# A nanobody against a Prochlorococcus HEAT repeat

The starting design is a nanobody of 119 residues, modelled against a largely helical surface of a HEAT repeat protein from Prochlorococcus. All structures and binding effects described here are computed, and none has been measured.

The target, possibly one domain of the full protein: MTKNKDPNQESLAEIAIDPDVLARELALEIEIDPLEQIDEDVFLKGLNITQECDEALKMLKGNREERIQGLRIFCEYRDQRSFPLLLPLLDQPCPVERMSAVYALGRNPCPSAVQKLVCLLKTDDNAYVRRATAWSLANYDNQIVLEPLINALKNDVAAVRLWSSSSLAEIGNVSFENAQLAAEQLLISLKIDNESGVRSNCIWSLCRLYEKLNNTFQESFVDECTKIALFDKEPSVMEEAKTALDSMGMQGFYN

The starting design: QVQLQESGGGLVQAGGSLRLSCAASGATHGISAMAWYRQAPGKEREFVAAINHRGSTKYADSVKGRFTISRDNAKNTVYLQMNSLKPEDTAVYYCAAAVKFPMFPFFYWGQGTQVTVSS

Backbone model:
Amino acid sequence: MTKNKDPNQESLAEIAIDPDVLARELALEIEIDPLEQIDEDVFLKGLNITQECDEALKMLKGNREERIQGLRIFCEYRDQRSFPLLLPLLDQPCPVERMSAVYALGRNPCPSAVQKLVCLLKTDDNAYVRRATAWSLANYDNQIVLEPLINALKNDVAAVRLWSSSSLAEIGNVSFENAQLAAEQLLISLKIDNESGVRSNCIWSLCRLYEKLNNTFQESFVDECTKIALFDKEPSVMEEAKTALDSMGMQGFYN
Amino acid sequence: QVQLQESGGGLVQAGGSLRLSCAASGATHGISAMAWYRQAPGKEREFVAAINHRGSTKYADSVKGRFTISRDNAKNTVYLQMNSLKPEDTAVYYCAAAVKFPMFPFFYWGQGTQVTVSS
């Protein structure tokens, strides 16, 4: 058991996040088969949603532990009354609280939060907060979200790159122009990223953007998927490329 | 926000067939898997069948060979073909969708559709 293992002397002091723990969590995320998770009875209970949200609103005004409990509710339920209470929590010194508030604002998209969320993706010292932000920003329809996600996919740690690559499918799909900007980085990352999960997400995202891509990017994507389907070493990436080609009617490219 | 619309439930005689459908909308990270669960009166909700975005399937033992799950990716719709229906299959059938979330999939649920199998 390697809790608090050396984080390669990163400037994560004060945060107590071990990069090896984050890497193991990423490996688990990549290996998790969603079919295995569906067998678990993980669902929202049919409790009184109004009462749950009323209690959570009170908790958000309490001490740190109460605020974290309240934030968990807004990760599950939507209530626009939470917006003014969630926003200030993005500035809290506790990274667990910031992360929880980011997830709550992913489930409860609040347009006035977009600037703070972009700032967190760019600058937050805690990789869990940046990971949550990369996930949450897919729910924000604002042009300022695109460039920070592209930069995170290019430059951040694997866990953040993973979710940035997925979020770019939604954010790129807003317009022809956004699709080209997202596809440029997605194609690069598909070719060079060390993490198979990131490369798989790049394929998934490019496939979703495909009809909005110019001919050059469409051709580059099909060519790369064909090479991956024929020659890639990772079975999961190979299968994702084959699935993409099949969905585009191009099974003959690798058969 | 992800919304799930089930349809196709109803009354059928034992040995008959029904086809349920569930259309999903509003997914931002895409839907990694879709599933059917069911709940008979006085019982806990139980798993029926699931399919992931790559087409791999999973079935509960009690329905294997009789039920077939399938999907239409273009419509974000999942179907449950239920053949050789038995009175024990009587339940409210719920569609579920798994959306990717860090560490664990996040689940959304439909309102349910009643299936009643008369003997």
């Amino acid at each position: 058991m390697t809790k608090n293992k050396d984080p390669n002397q990163e400037s994560l002091a004060e945060i107590a996040i071990d990069p090896d723990v984050l890497a193991r969590e990423l490996a688990l995320e990549i290996e998790i088969d969603p079919l295995e998770q569906i067998d678990e009875d993980v669902f929202l209970k049919g409790l009184n949603i109004t009462q749950e949200c009323d209690e959570a609103l009170k908790m958000l005004k309490g001490n740190r532990e109460e605020r974290i409990q309240g934030l968990r509710i807004f990760c599950e339920y939507r209530d626009q009354r939470s917006f003014p209470l969630l926003l200030p929590l993005l500035d809290q010194p506790c990274p667990v609280e910031r992360m929880s508030a980011v997830y709550a604002l992913g489930r409860n998209p609040c347009p006035s939060a977009v600037q703070k969320l972009v700032c967190l993706l760019k600058t937050d010292d805690n990789a869990y907060v940046r990971r949550a932000t990369a996930w949450s920003l897919a729910n924000y329809d604002n042009q300022i979200v695109l460039e920070p996600l592209i930069n995170a996919l290019k430059n951040d740690v694997a866990a953040v790159r993973l979710w940035s690559s997925s979020s770019l499918a939604e954010i790129g799909n807003v317009s022809f122009e956004n699709a080209q900007l997202a596809a440029e980085q997605l194609l690069i990352s598909l070719k060079i990223d060390n993490e198979s999960g990131v490369r798989s997400n790049c394929i998934w995202s490019l496939c979703r953007l495909y009809e909005k891509l110019n001919n050059t990017f469409q051709e580059s994507f099909v060519d790369e998927c064909t090479k991956i389907a024929l020659f890639d070493k990772e079975p999961s990436v190979m299968e994702e490329a084959k699935t993409a080609l099949d969905s585009m009617g191009m099974q003959g490219f690798y058969n | 926000q992800v919304q799930l619309q089930e349809s196709g439930g109803g009354l059928v005689q034992a040995g008959g067939s029904l086809r349920l459908s569930c259309a999903a909308s509003g997914a931002t990270h895409g839907i990694s898997a879709m599933a059917w669960y069911r709940q008979a009166p006085g019982k806990e909700r139980e798993f029926v069948a699931a399919i992931n975005h790559r087409g791999s399937t999973k079935y509960a033992d009690s329905v294997k060979g009789r039920f077939t799950i399938s999907r239409d990716n273009a419509k974000n719709t999942v179907y449950l073909q239920m053949n050789s229906l038995k009175p024990e299959d009587t339940a409210v059938y719920y569609c579920a969708a798994a959306v990717k979330f860090p560490m664990f999939p996040f689940f959304y649920w439909g309102q349910g559709t009643q299936v009643t199998v008369s003997s």

Residues are numbered sequentially along each chain, without an antibody scheme. In the binder's first variable loop, CDR1, His29 lies among target Trp135, Ala138, Trp163, Ser166 and Ser167. In CDR3, Phe101 and Pro102 meet target Tyr103 and Trp135, while Phe106 and Tyr108 rest on target Arg107. CDR2 and nearby framework residues face the target's stretch from Leu35 to Phe43. Each round mutates the best design so far, the incumbent, and is judged against it.

1. The pair S32R and K100R is predicted to benefit binding, and the variant becomes the incumbent. Binder Ser32 rests on target Pro34, whereas Arg32 lies against Leu35 and forms salt bridges with the target's Asp33 and Glu36. Binder Arg100 keeps the lysine's contacts with target Trp135 and Trp163 and adds a hydrogen bond to Asn201. Elsewhere, binder Trp109 loses touch with target Phe43. Arginine's reach and charge plausibly suit these polar partners, but neither mutation can be credited alone.

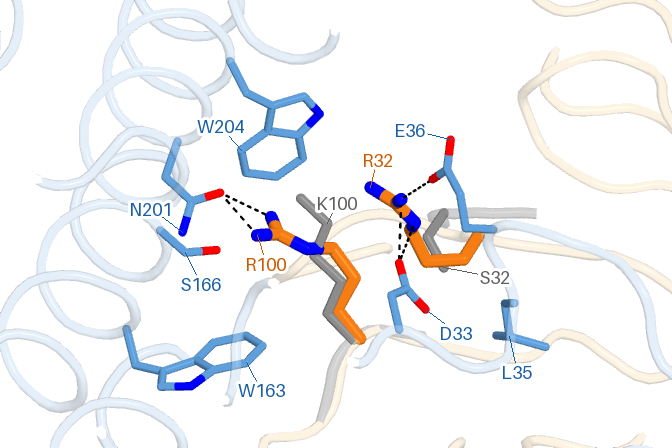
S32R and K100R, with old side chains gray and new ones orange, near target Asp33, Glu36, Trp163 and Asn201 in blue. In every panel, a dashed line is a polar contact in that particular model; the description keeps to bonds found in a majority of the models.

2. H29F with F106I is classed, by prediction, as strongly affinity-reducing. In the incumbent, His29 hydrogen-bonds to target Ser166 and the backbone of Trp135, while binder Phe106 touches target Cys75, Glu76, Arg107 and Trp135. The variant cannot be placed reliably, so its contacts are unknown. Losing either the polar imidazole or the broad phenyl ring could be responsible.

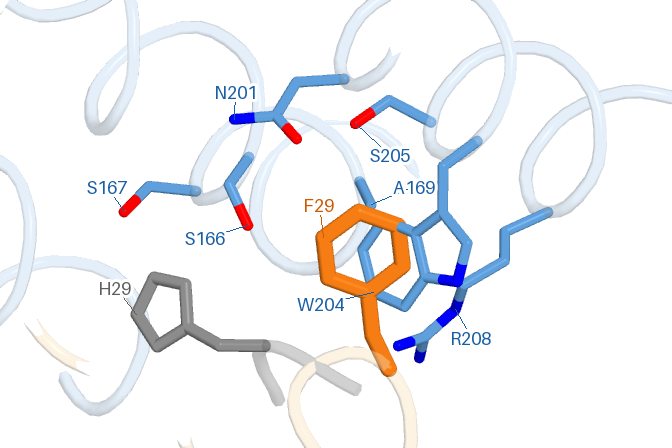
H29F overlaid on the earlier pose, near target Ser166, Ser167 and Trp204.

3. There is reason to expect that H29F alone makes binding much weaker. No dependable complex emerges, so this mutation suffices for a loss like that of the previous round. Phenylalanine keeps an aromatic ring but lacks histidine's nitrogens, which suggests that the site needs hydrogen bonding, a smaller ring, or both.

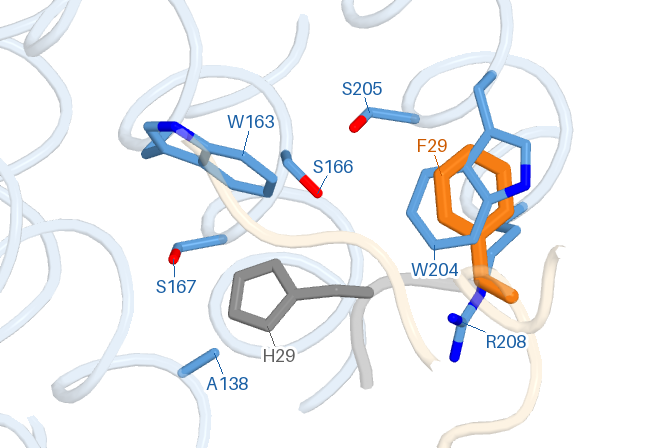
H29F overlaid on the earlier pose, near target Ala138, Trp163 and Ser166.

4. Given H29T and M103Y, the variant is expected to fall far short of the incumbent in binding. Its position on the target is uncertain. Threonine can form hydrogen bonds, but may be too short to reach histidine's partners. Binder Met103 only grazes target Met99, Tyr103 and Arg131, and a rigid ring might fit poorly there. The two effects cannot be separated.

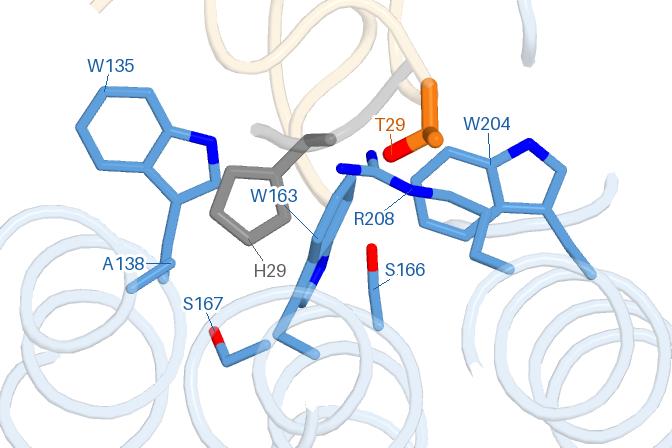
H29T overlaid on the earlier pose, near target Trp135, Trp163 and Ser166.

5. After A27M, the binder is predicted to bind far more loosely. Binder Ala27 makes only glancing contact with target Trp204 and Arg208, and the variant has no trustworthy bound arrangement. There is little contact to lose, so the longer side chain may instead crowd the interface or displace CDR1.

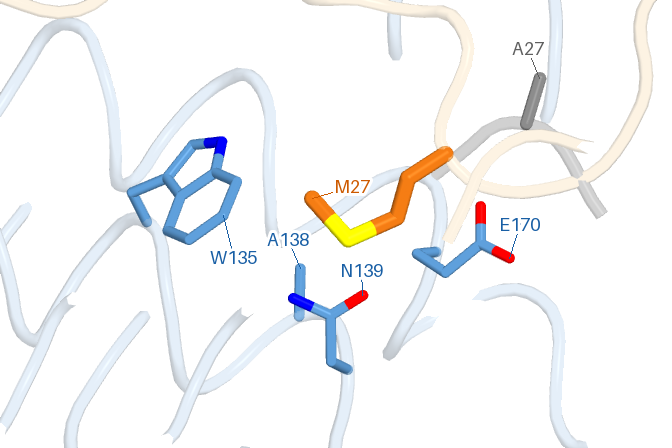
A27M near target Trp135, Ala138, Asn139 and Glu170.

6. H29L with N52Y produces much looser predicted binding than the incumbent shows. Leucine cannot make the side-chain hydrogen bonds of binder His29. Binder Asn52, at this stage, hydrogen-bonds to the backbone of target Leu35 and Glu36 and touches Ile38, an arrangement that a bulky tyrosine might disturb. Without a credible model of the complex, either mutation could be at fault.

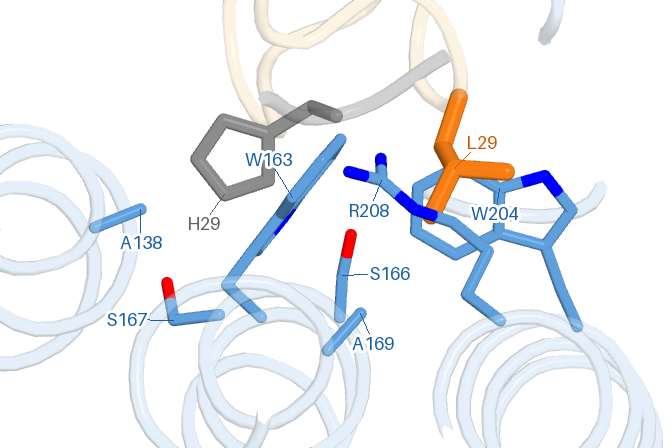
H29L overlaid on the earlier pose, near target Trp163, Ser166 and Ser167.

7. A96V is predicted to be beneficial for binding and is carried forward. Neither alanine nor valine holds a steady target contact here, at the base of CDR3. The differences appear elsewhere: binder Gln1 gains a backbone hydrogen bond to target Asn139, and binder Ala27 settles against target Ala138 and Glu170, which lose contact with binder His29 and Thr28 respectively. Valine may adjust how the nanobody sits, but its own contacts do not explain the gain.

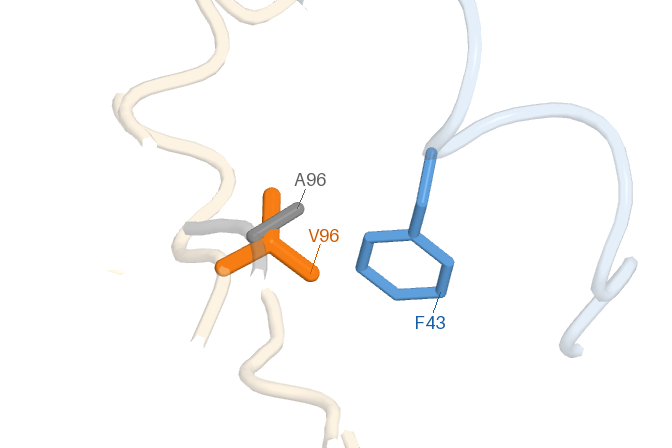
A96V with target Phe43.

8. The computed classification of T28I is strongly affinity-reducing. In the incumbent, Thr28 merely brushes target Trp204, and the variant finds no convincing placement. Replacing a hydroxyl with extra hydrocarbon may unsettle CDR1, although so faint a contact offers little explanation.

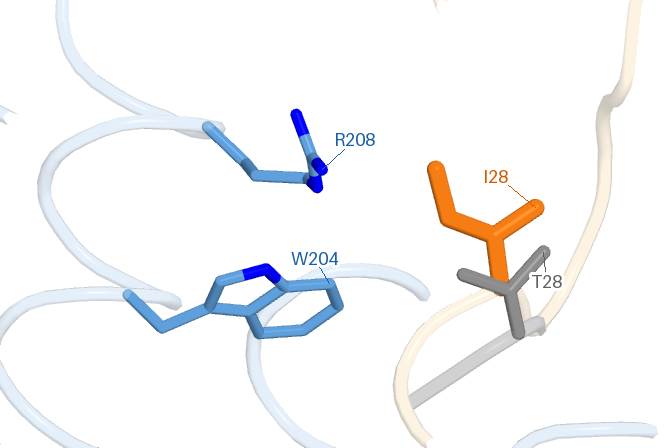
T28I overlaid on the earlier pose, near target Trp204 and Arg208.

9. There is reason to expect that F101L with Y108F makes binding far weaker. Binder Phe101 lies against target Tyr103 and Trp135, and binder Tyr108 against target Arg107. The variant's contacts cannot be established. Leucine gives up a flat ring among aromatic neighbours, and phenylalanine gives up a hydroxyl near a charged group, so either change could matter.

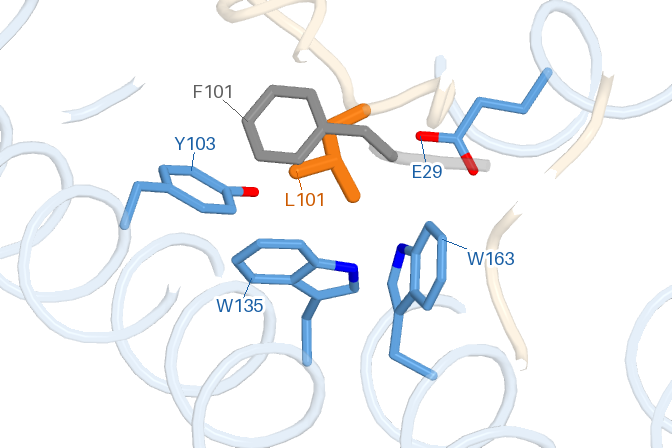
F101L near target Glu29, Tyr103, Trp135 and Trp163.

10. Given P102T, binding is expected to fall well below that of the incumbent. Binder Pro102 nestles among target Tyr103, Arg131, Trp135 and Trp163, whereas the threonine variant has no reliable fit. Proline sits well against aromatic faces and restrains the backbone, and a more flexible, polar residue probably sacrifices both advantages.

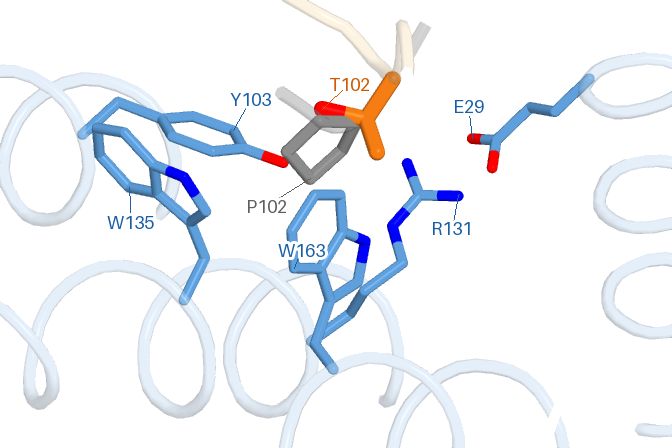
P102T near target Tyr103, Arg131, Trp135 and Trp163.

11. After K58L, the binder is expected to hold the target much more loosely. The complex becomes uncertain, even though binder Lys58 has no persistent target contact in the incumbent. Its salt bridge to target Asp39 in the starting design hints that positive charge helps near this acidic stretch, but the present contacts do not account for the loss.

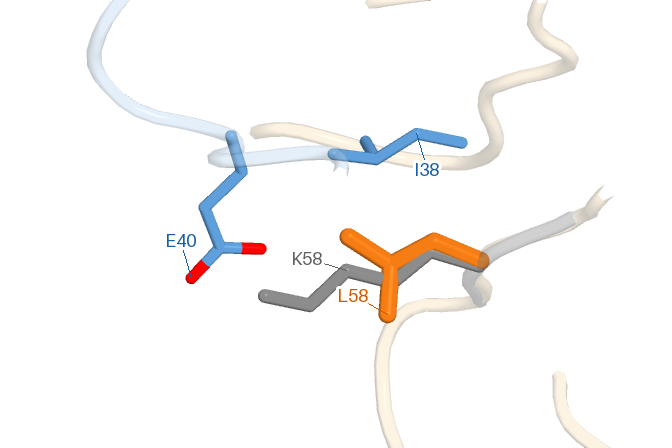
K58L overlaid on the earlier pose, near target Ile38 and Glu40.

12. H29F, now made in the incumbent carrying Val96, produces far looser predicted binding. Binder His29 here hydrogen-bonds to target Trp135 and Ser166, and the variant again lacks a well-defined bound position. The apparent need for histidine's size and polarity persists in this background.

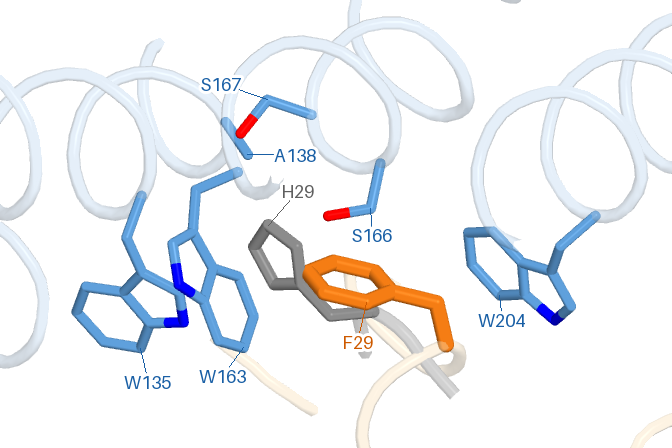
H29F overlaid on the earlier pose, near target Trp135, Trp163 and Ser166.

13. N52R is predicted to benefit binding, and the variant takes over as incumbent. By now binder Asn52 only skims target Leu35, whereas Arg52 lies against that leucine and forms a salt bridge with target Asp33. Target Glu29 gains a salt bridge with binder Arg100 and contact with binder Arg32, and binder Ala50 meets target Leu35. In exchange, binder Met103 loses a backbone hydrogen bond to target Glu29, and binder Phe107 leaves target Phe43. Arginine seems to suit this mixed surface, offering its hydrocarbon stem to the leucine and its charged tip to the aspartate.

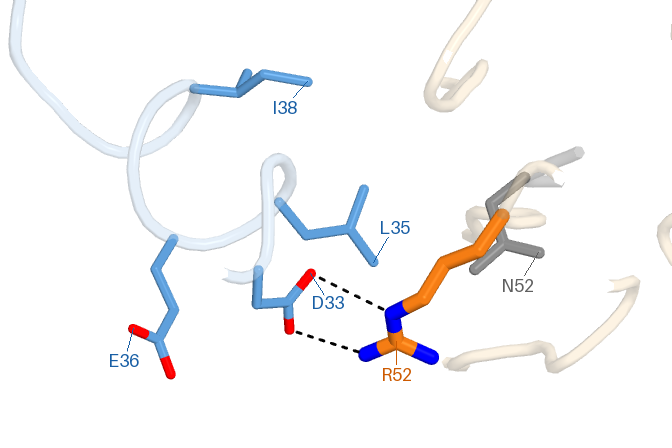
N52R near target Asp33, Leu35, Glu36 and Ile38.

14. A27Y with H29F is computed to be strongly affinity-reducing. Binder Ala27 now sits against target Ala138 and Glu170, where tyrosine may lack room, and phenylalanine cannot keep the hydrogen bonds of binder His29. No secure model results. Since H29F is already damaging alone, the round says little about A27Y.

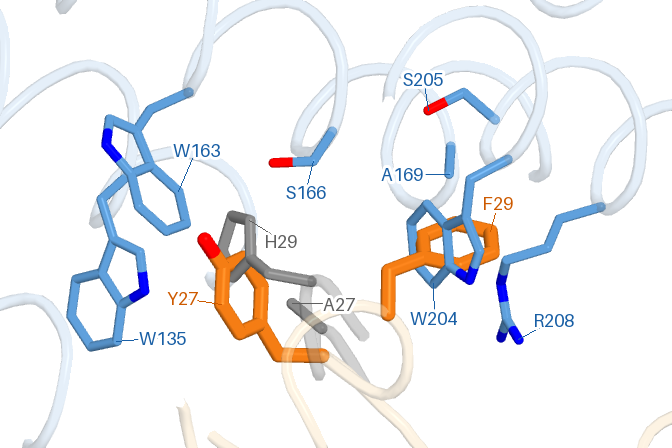
A27Y and H29F overlaid on the earlier pose, near target Trp135, Ser166, Trp204 and Arg208.

15. V96M with Y108M is expected to make binding much weaker. In the incumbent, Val96 now touches target Ile38, and binder Tyr108 lies against target Arg78 and Arg107. The methionines' contacts remain unresolved. One may overfill the valine's space, while the other removes an aromatic face of the kind arginines favor, but their shares of the loss are unknown.

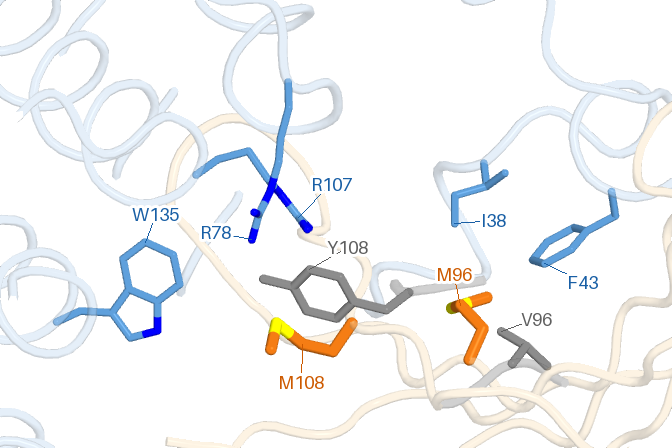
V96M and Y108M near target Ile38, Phe43, Arg78 and Arg107.

16. Given A98I, the variant is expected to trail the incumbent in binding by a wide margin. Binder Ala98 scarcely reaches target Pro34, and the variant cannot be positioned with confidence. A large branched side chain may distort the base of CDR3, though the contacts alone do not show why it fails.

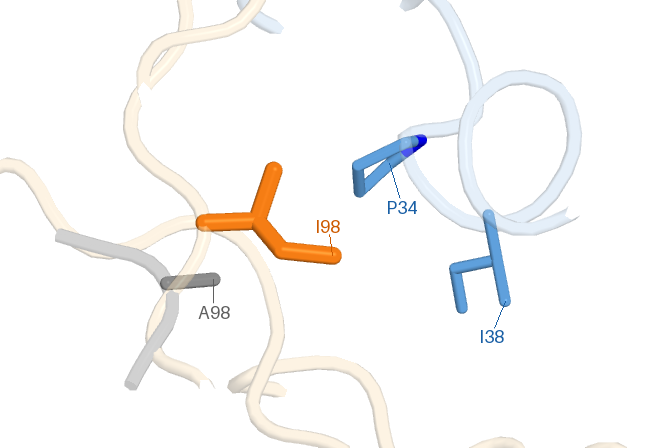
A98I near target Pro34 and Ile38.

The best design overall is the incumbent from round 13, carrying S32R, N52R, A96V and K100R. It is predicted to bind far better than the starting design, and its interface is modelled with moderate confidence.

The final design: QVQLQESGGGLVQAGGSLRLSCAASGATHGIRAMAWYRQAPGKEREFVAAIRHRGSTKYADSVKGRFTISRDNAKNTVYLQMNSLKPEDTAVYYCVAAVRFPMFPFFYWGQGTQVTVSS

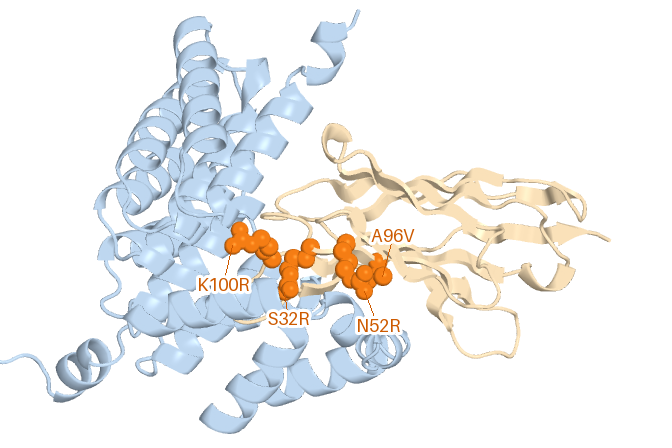
The whole final complex, with the target pale blue, the binder pale orange and the side chains that differ from the start as orange spheres.

The predictions favor a binder that fits two different surfaces. Around the target's Tyr103, Trp135 and Trp163, they favor histidine at binder position 29, for packing combined with hydrogen bonds, and proline at 102. Single mutations support both choices. Aromatic residues at binder positions 101, 106 and 108 extend this interface toward target Arg78 and Arg107, although they are tested only in paired mutations.

Along the target's acidic stretch from Glu29 to Asp39, the predictions favor long, positive side chains: arginine at binder position 52, and at 32 and 100 as a pair. In the final model, binder Arg52 pairs with target Asp33 and binder Arg100 with target Glu29, while binder Arg32 hydrogen-bonds to the target backbone. The target's Leu35 and Ile38 call for nonpolar contact as well, with valine favored at binder position 96 and lysine, which ends up against Leu35, preferred to leucine at 58. The changes to avoid are replacing binder His29 or Pro102 and putting larger hydrophobic side chains at binder positions 27, 28 or 98, where light contact with the target need not mean room to grow.